The antibody Fv in this example covers a mixed surface on a Fis family transcriptional regulator from Alteromonadales. A strand bearing a tryptophan runs through the site, flanked by helices that offer hydrophobic side chains, and an acidic patch lies to one side. Every effect described here rests on how a structure prediction rates the interface, so structures and outcomes alike are computed, not measured.

Target sequence: MRKTDKKLDNNIRKILNEVCETALSQVEGFIWLTHQVSYDNFPETLYIMCAFEFNNDLDEAKRLKKDKLISDLICKKLAHINIKIKADKQVGFDTQQNCDSQNNGNWLQRLKLKR

Starting Fv: VH: DVQLQESGPSLVKPSQTLSLTCSVTGDSVNSSSYSWIRKFPGNRLEYMGYVFLFEFVVYNPSLKSRISITRDTSKNQYYLDLNSVTTEDTATYYCANENKGYWGQGTLVTVSA VL: DIVLTQSPATLSVTPGNSVSLSCRASQSISFRLHWYQQKSHESPRLLIKFISQLHSGIPSRFSGSGSGTDFTLSINSVETEDFGMYFCQQTRKMPQTFGGGTKLEIK

Here is the predicted structure of the unmutated complex.
């Protein structure tokens, strides 16, 4: 990873941690988010995955448009550092319940399969 | 079989940084969330924060200005740093994997001049 | 922060009798209430997750109930190994908080 890619990645992580803190305070059942990226084809390879604890939490969040609240906030904050993403393709949602049942709770394994 | 073990100094002077290590066996420290919790004299428990995938962290807001939680996946360890300690930080410190219900044995840290 | 109030602070019981321990939240915590036991010189032990889900290896004499703001841990036919501290914890909102504890002691 180049030095400029490391700086960019650190800036993205800082922004996404702010989104995570906001989502934890405002969105029932949200637990964390993370990102995946290849800087060889940036920003199209940037993918943000938002995790909820239970499937019902995610279903209710979608019904209340809280998933859109999170994705809009991600897009807005990234735009402030001149990173433009398409939320419908680059922001995803998943649950700990499914990770537990399908991957024995191993998120590293699950995230590799979601690409 | 998951085991967590705290290590670090038992005595820290006021204004210094308290630094603790949690060593994890039987699970990968980067596959789930790991937390720090402390118990004050008088049996009051306080959740301090946790670290999750790719070094994302969540802190108790009351500690956010002086707490840092990090991890080293090659050693399968995670760490607590608490800056600018006072005698009110005297407590037993636990590392934990809450999702799986595993806790370390705890380590008493006394902050005294 | 969400305050969890546990009552009574101390509960004396003769082994073989049953008890109920109360945990009340300052605001709704939905179903995100958990119970821990802590004996002297030991780490906390998870008993129950999400109000009523008994953790693996915990005896069936332990049970939990409640909703919203009012929660109860019940121990049917208390055994001598059950004496110690009991804490409730909420995980609905950060920071996660614990109750002040109930000490269960021999009468």
């Amino acid at each position: 990873m180049r030095k400029t890619d490391k700086k960019l990645d650190n800036n993205i992580r800082k922004i996404l941690n702010e989104v995570c803190e906001t989502a934890l305070s405002q969105v029932e059942g949200f637990i964390w988010l993370t990102h995946q990226v290849s800087y060889d084809n940036f920003p199209e390879t940037l993918y943000i995955m938002c995790a909820f604890e239970f499937n019902n939490d995610l279903d209710e969040a979608k019904r209340l448009k809280k998933d859109k609240l999170i994705s809009d906030l991600i897009c807005k904050k990234l735009a402030h550092i001149n990173i433009k993403i398409k939320a419908d393709k680059q922001v995803g949602f998943d649950t700990q319940q499914n990770c537990d049942s399908q991957n024995n709770g191993n998120w590293l394994q699950r995230l590799k399969l979601k690409r | 079989d998951v085991q967590l073990q705290e290590s670090g100094p038992s005595l820290v002077k006021p204004s210094q940084t308290l630094s603790l290590t949690c060593s994890v066996t039987g699970d990968s420290v980067n596959s789930s969330s790991y937390s720090w919790i402390r118990k004050f004299p008088g049996n009051r428990l306080e959740y301090m924060g946790y670290v999750f995938l790719f070094e994302f962290v969540v802190y108790n807001p009351s500690l956010k200005s002086r707490i840092s939680i990090t991890r080293d996946t090659s050693k399968n360890q995670y760490y607590l740093d608490l800056n600018s300690v006072t005698t009110e930080d005297t407590a037993t410190y636990y590392c934990a994997n809450e999702n799986k219900g595993y806790w370390g044995q705890g380590t008493l840290v006394t902050v005294s001049a | 922060d969400i305050v969890l109030t546990q009552s009574p602070a101390t509960l004396s019981v003769t082994p073989g009798n049953s008890v109920s321990l109360s945990c009340r939240a300052s605001q709704s915590i939905s179903f995100r209430l958990h119970w821990y036991q802590q004996k002297s010189h030991e780490s906390p032990r998870l008993l129950i997750k999400f109000i009523s889900q008994l953790h693996s290896g915990i005896p069936s004499r332990f049970s939990g109930s409640g909703s919203g703001t009012d929660f109860t841990l019940s121990i049917n036919s208390v055994e001598t190994e059950d004496f110690g501290m009991y804490f409730c914890q909420q995980t609905r909102k950060m920071p996660q908080t614990f109750g002040g504890g109930t000490k269960l002691e021999i009468k």

Residues are numbered sequentially along each chain, not by an antibody scheme. Binder residues are marked heavy or light.

At the start, CDR-H2 lies over the target's strand from Ile31 to Thr34 and the helix carrying Arg13 to Leu24. The light chain faces the target's acidic Glu28, Glu53 and Asp57. Each variant is made from, and compared with, the best design so far, called the reference. A substitution carries forward only if its variant becomes the reference.

## Light R92F

Light R92F, in CDR-L3, ranks lower than the starting design. Arginine both rests against target Glu28 and forms a salt bridge with it, whereas phenylalanine keeps only the packing. Light Arg32 also loses its bridge to Glu28. Light Ser30 gains a hydrogen bond to that glutamate, apparently too little to replace the charge pairing.

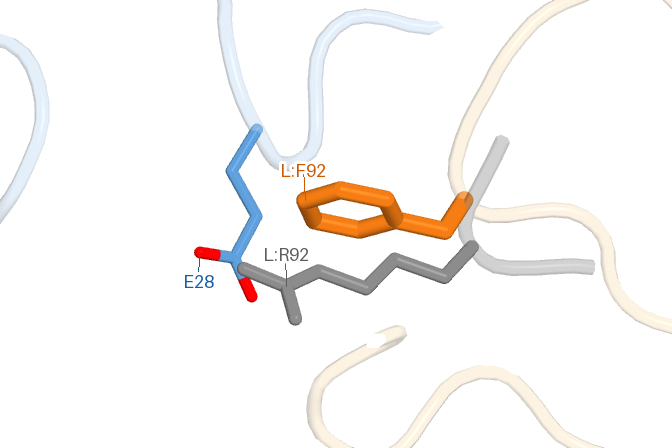
Light R92F beside target Glu28, with the old side chain in gray, the new one in orange and the target in blue. Here and below, any dashes link polar atoms that lie close in one sampled model; the text follows the consensus of the predictions, so the two can differ.

## Heavy S31Y+V57T

Heavy S31Y+V57T gives a poorer predicted binder. In CDR-H1, serine only grazes target Gly105 to Trp107, while tyrosine lies against Asn106 and Leu108. In CDR-H2, threonine loses valine's faint contact with target Asn17, and heavy Leu53 comes off target Trp32. Either substitution could be responsible.

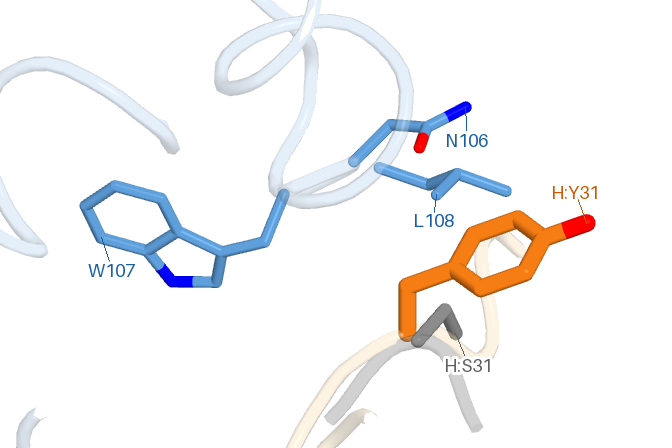
Heavy S31Y with target Asn106, Trp107 and Leu108.

## Heavy N30T

With heavy N30T, in CDR-H1, the ranking is essentially unchanged, and the reference stays. Asparagine rests on target Leu108, which threonine hardly reaches. This contact seems to contribute little.

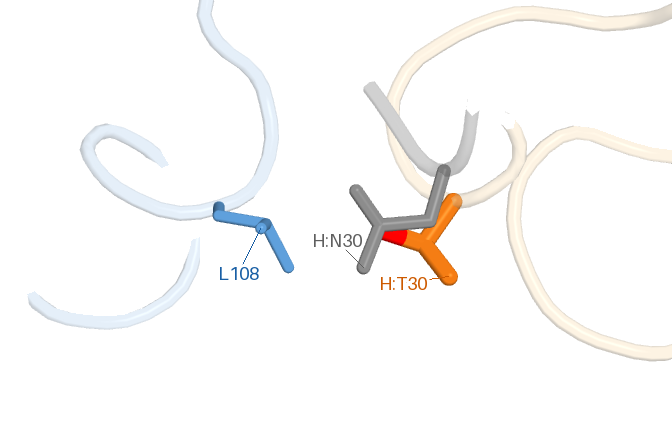
Heavy N30T near target Leu108.

## Heavy F56Q

Heavy F56Q ranks lower. This CDR-H2 phenylalanine spans the target's helix (Arg13, Leu16, Asn17) and strand (Leu33, Thr34). Glutamine retains only Leu33, although heavy Phe54 picks up target Gln36. A flexible polar side chain is probably a poor filler for this partly hydrophobic groove.

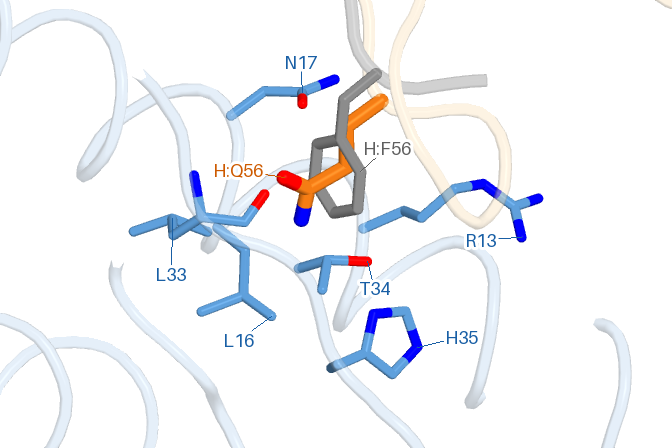
Heavy F56Q among target Arg13, Leu16, Asn17, Leu33 and Thr34.

## Light S30I

Light S30I, in CDR-L1, is a far poorer predicted binder. Serine only brushes target Glu28, yet with isoleucine the complex cannot be modelled with confidence. So slight a contact does not explain so large a drop.

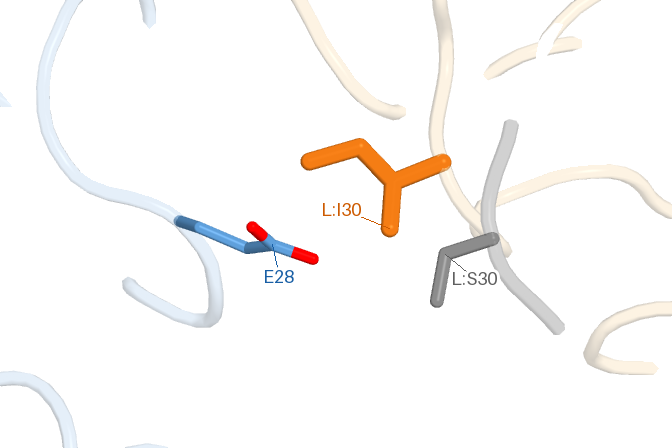
Light S30I near target Glu28.

## Heavy Y50N

Heavy Y50N ranks about level with the reference and is not kept. The CDR-H2 tyrosine makes a hydrogen bond to the backbone of target Ile31, while the shorter asparagine has no consistent contact. An interface hydrogen bond often just replaces one to water, which may be why this one is dispensable.

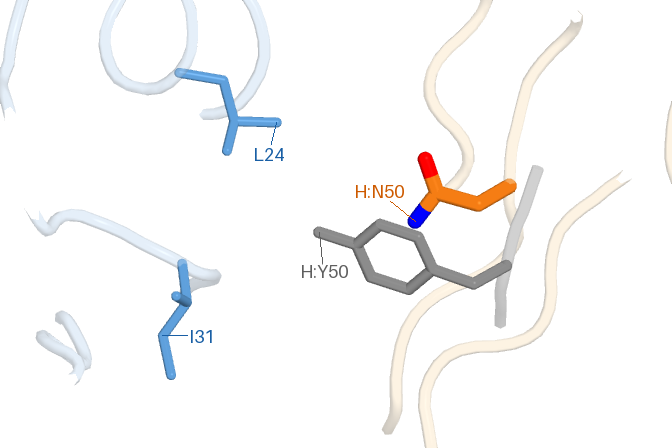
Heavy Y50N with target Leu24 and Ile31.

## Light R32Y

Light R32Y ranks far lower. This CDR-L1 arginine forms salt bridges with target Glu28, Glu53 and Asp57, and with tyrosine no reliable placement of the Fv emerges. The likely cause is that a neutral ring cannot balance the clustered negative charge.

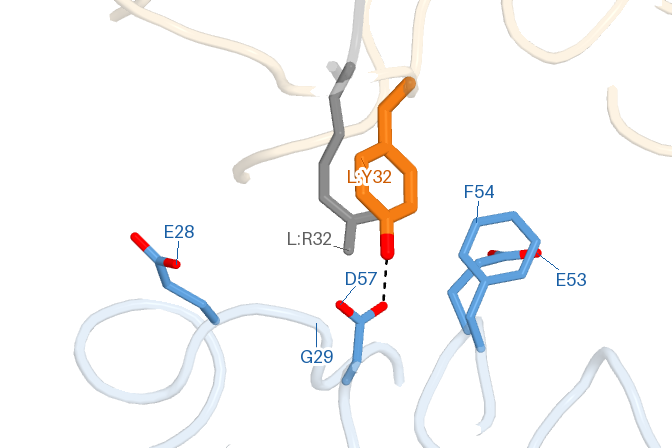
Light R32Y facing target Glu28, Glu53, Phe54 and Asp57.

## Heavy F56I + light M94F

Heavy F56I + light M94F makes a far better predicted binder and becomes the reference. Isoleucine keeps target Leu16, Leu33 and Thr34, gives up Arg13 and Asn17, and adds Cys20. In CDR-L3, where methionine has no lasting contact, phenylalanine reaches target Leu24.

The neighbors adjust too. Heavy Ser33 meets target Trp32, heavy Phe52 meets target Thr34, and the backbone of heavy Leu53 hydrogen bonds to that threonine. Meanwhile heavy Leu53 leaves Trp32, and light Arg32 loses its bridge to target Glu53. Plausibly the smaller isoleucine lets CDR-H2 settle onto the strand while the new ring covers a hydrophobic spot, but their contributions cannot be separated.

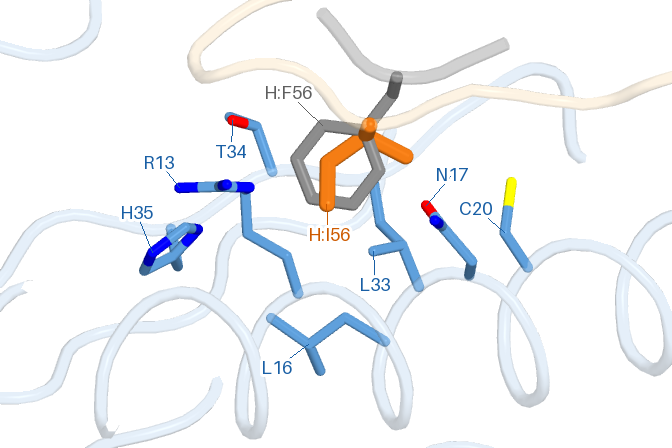
Heavy F56I among target Arg13, Leu16, Asn17, Cys20, Leu33 and Thr34.

## Heavy S31Y

On its own, heavy S31Y ranks lower than the new reference. Serine now sits against target Asn106 and shares a backbone-to-backbone hydrogen bond with Trp107. Tyrosine touches Asn106 and Leu108 but lacks that bond, and heavy Ser33, Phe52 and Ile56 each lose a contact with the target's strand. Both variants carrying this tyrosine fall behind, suggesting that bulk here disturbs the seating of nearby residues.

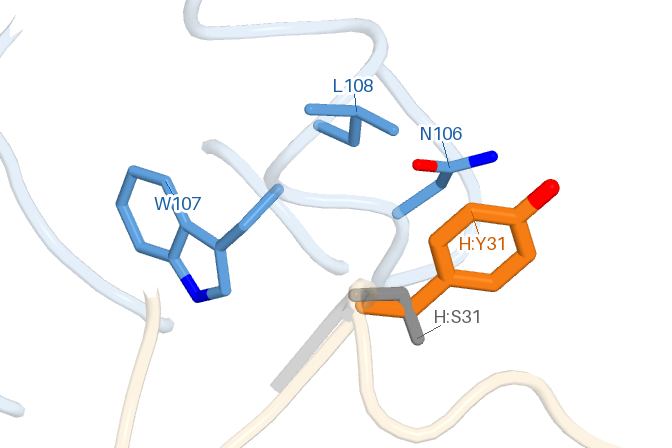
Heavy S31Y beside target Asn106, Trp107 and Leu108.

## Heavy S33P + light R32K

The pair heavy S33P + light R32K ranks far lower. In CDR-H1, proline touches target Trp32 as serine does, but heavy Phe52 loses target Leu33 and Thr34, and heavy Leu53 loses target Trp107. Lysine keeps the salt bridge to target Asp57 and trades Glu28 for Glu53. Proline may distort its loop, or lysine may be an inadequate stand-in for arginine's broad charged group; this variant cannot tell which.

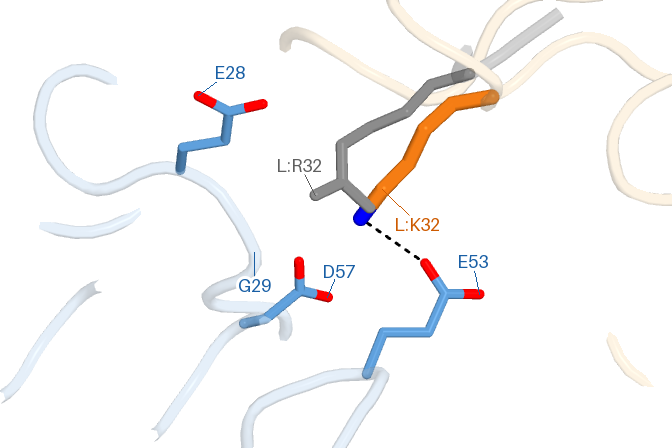
Light R32K with target Glu28, Glu53 and Asp57.

## Heavy I56L

Heavy I56L yields a poorer predicted binder. Leucine keeps target Cys20 but exchanges Leu16, Leu33 and Thr34 for Asn17 and Trp32. Heavy Ser33 and Phe52 lose strand contacts as well. Since the two side chains are equal in size and similarly hydrophobic, shape is the likely difference: isoleucine branches nearer the backbone and seems to fit the groove better.

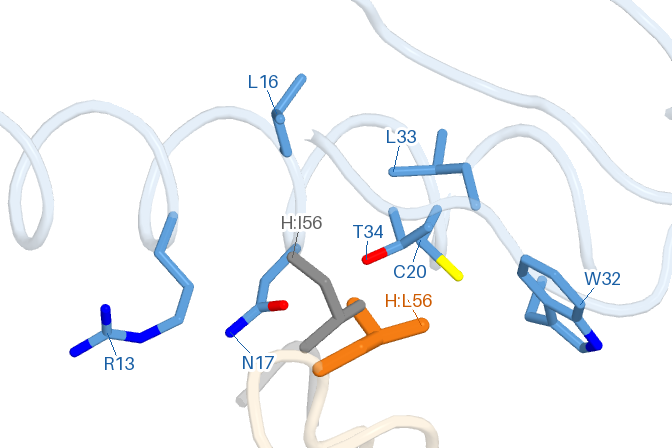
Heavy I56L among target Leu16, Asn17, Cys20, Trp32, Leu33 and Thr34.

## Heavy F52L + light R92H

Combining heavy F52L + light R92H sends the ranking far lower. The CDR-H2 phenylalanine covers target Trp32, Leu33, Thr34 and Trp107, whereas leucine reaches only Trp32. Heavy Ser33, Leu53 and Ile56 also shed strand contacts. Histidine, usually uncharged, still touches target Glu28 but forms no salt bridge, though light Arg32 regains one with target Glu53. Lost packing and lost charge could both contribute.

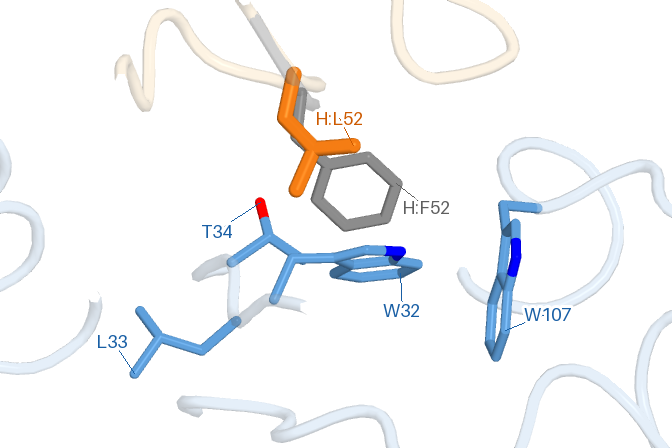
Heavy F52L over target Trp32, Leu33, Thr34 and Trp107.

## Heavy E55D

Heavy E55D, in CDR-H2, ranks higher and is carried forward. Glutamate lies against target Arg13, while aspartate only skims Arg13 and Asn17. The contacts do not account for the gain. One possibility is that the shorter side chain suits the loop's turn while preserving its charge.

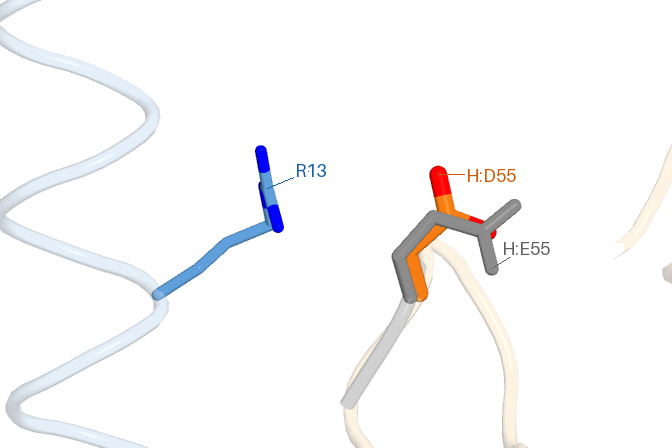
Heavy E55D near target Arg13.

## Heavy S33F + light F94L

Heavy S33F + light F94L is a far poorer predicted binder. Neither new side chain holds a stable contact, so heavy position 33 loses target Trp32 and light position 94 loses target Leu24. Heavy Ser31 also loses its backbone bond to target Trp107, and heavy Tyr50 and Phe52 lose strand contacts, while heavy Asn30 gains target Leu108. Phenylalanine may be too large for its site and leucine too short for its own, but neither is tested alone.

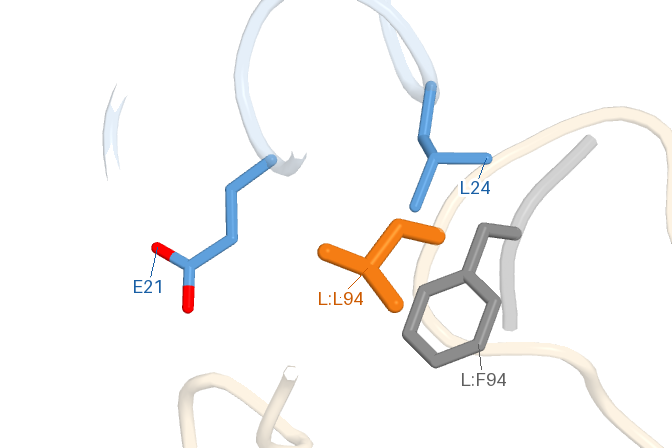
Light F94L beside target Glu21 and Leu24.

## Heavy F52L+L53F

Heavy F52L+L53F, which swaps neighboring CDR-H2 side chains, ranks far lower. Heavy position 52 keeps target Trp32 but loses Leu33, Thr34, Met49 and Trp107. At heavy position 53, leucine touches target Thr34, Trp107 and Leu108, while phenylalanine lies on Trp32 and Trp107 without the backbone bond to Thr34.

The whole Fv shifts, and heavy Ser31, Ser33 and Tyr50 lose contacts. New ones, from heavy Phe54 to target Leu111 and from light Arg32 to target Glu53, do not compensate. With composition unchanged, the placement of the ring appears to matter more than overall hydrophobicity.

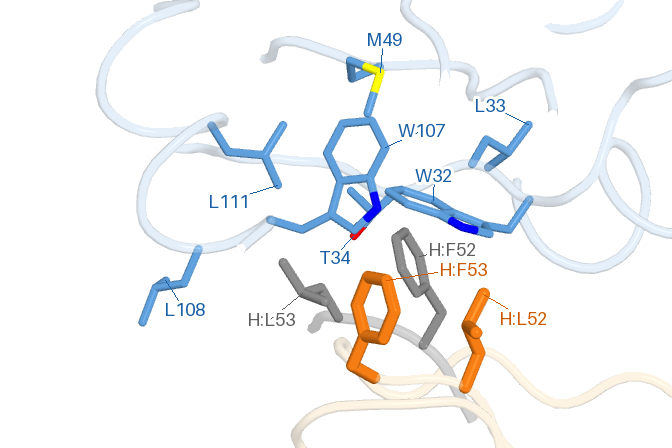
Heavy F52L+L53F with target Trp32, Leu33, Thr34, Met49, Trp107, Leu108 and Leu111.

## Heavy F54S

Heavy F54S produces a better predicted binder, which becomes the reference. The CDR-H2 phenylalanine leans on target His35, Gln36 and Leu108. Serine stays against His35 and forms hydrogen bonds with Thr34, His35 and the His35 backbone. Nearby, heavy Ile56 gains target Cys20 and loses Thr34. This stretch of strand is polar, and a small hydroxyl probably complements it better than a nonpolar ring.

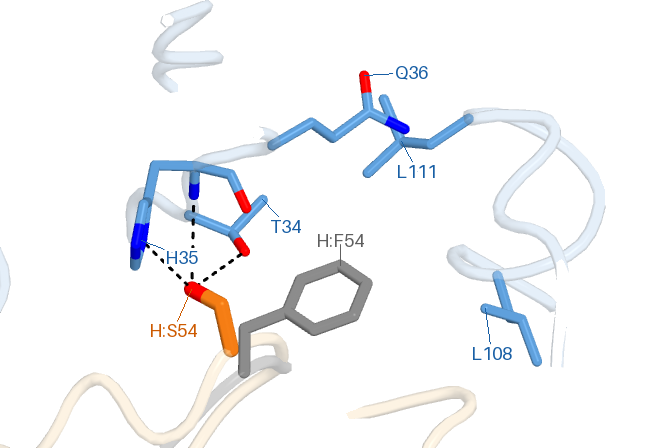
Heavy F54S with target Thr34, His35, Gln36 and Leu108.

## Heavy N30S

Heavy N30S leaves the ranking about where it is and is not adopted. Asparagine and serine both make only glancing contact with target Leu108. As with threonine earlier, the position seems tolerant of small polar side chains.

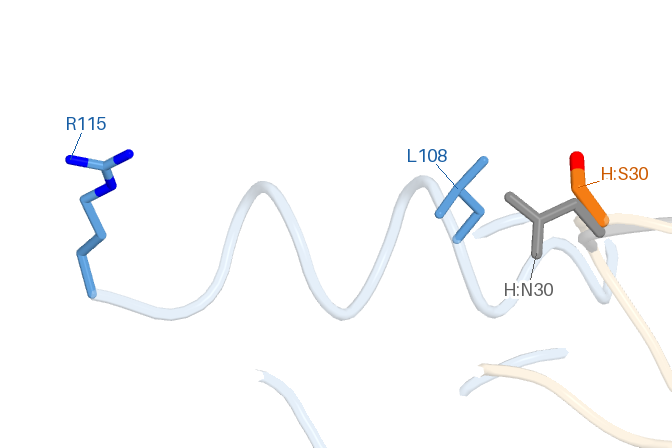
Heavy N30S near target Leu108 and Arg115.

## The resulting design

The best design carries heavy F54S+E55D+F56I + light M94F. It ranks far higher than the start, and its interface is predicted with confidence.

Final Fv: VH: DVQLQESGPSLVKPSQTLSLTCSVTGDSVNSSSYSWIRKFPGNRLEYMGYVFLSDIVVYNPSLKSRISITRDTSKNQYYLDLNSVTTEDTATYYCANENKGYWGQGTLVTVSA VL: DIVLTQSPATLSVTPGNSVSLSCRASQSISFRLHWYQQKSHESPRLLIKFISQLHSGIPSRFSGSGSGTDFTLSINSVETEDFGMYFCQQTRKFPQTFGGGTKLEIK

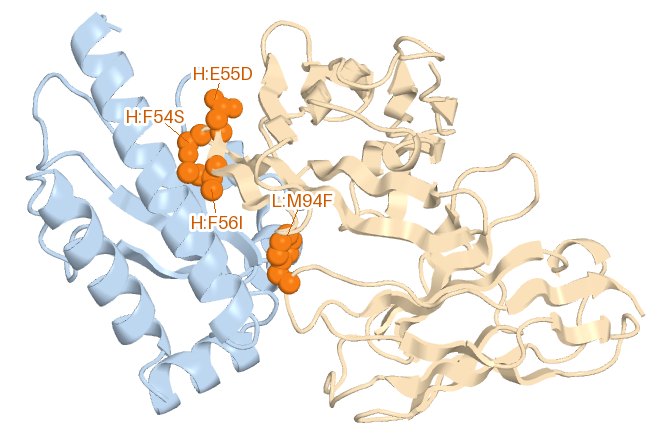
The final complex, with the target in pale blue, the binder in pale orange and the side chains that differ from the start as orange spheres.

The predictions favor a binder whose CDR-H2 sits closely along the target's strand from Trp32 to His35. That means an aromatic ring at heavy 52 over target Trp32 and Trp107, leucine at heavy 53 with its backbone bonded to target Thr34, and a small hydrogen-bonding residue at heavy 54. Aspartate is preferred to glutamate at heavy 55. Heavy 56 calls for a hydrophobic side chain between helix and strand, with isoleucine ahead of leucine.

On the light chain, the predictions favor arginines at 32 and 92 against the acidic patch, and phenylalanine at 94 on target Leu24. The preferences at light 94 and heavy 33, 52 and 53 are less certain, because they come only from paired substitutions. Heavy 30 and 50 tolerate the changes tried.

The predictions argue against bulk at heavy Ser31, proline or phenylalanine at heavy Ser33, isoleucine at light Ser30, a polar glutamine at heavy 56, and removing positive charge opposite target Glu28, Glu53 and Asp57.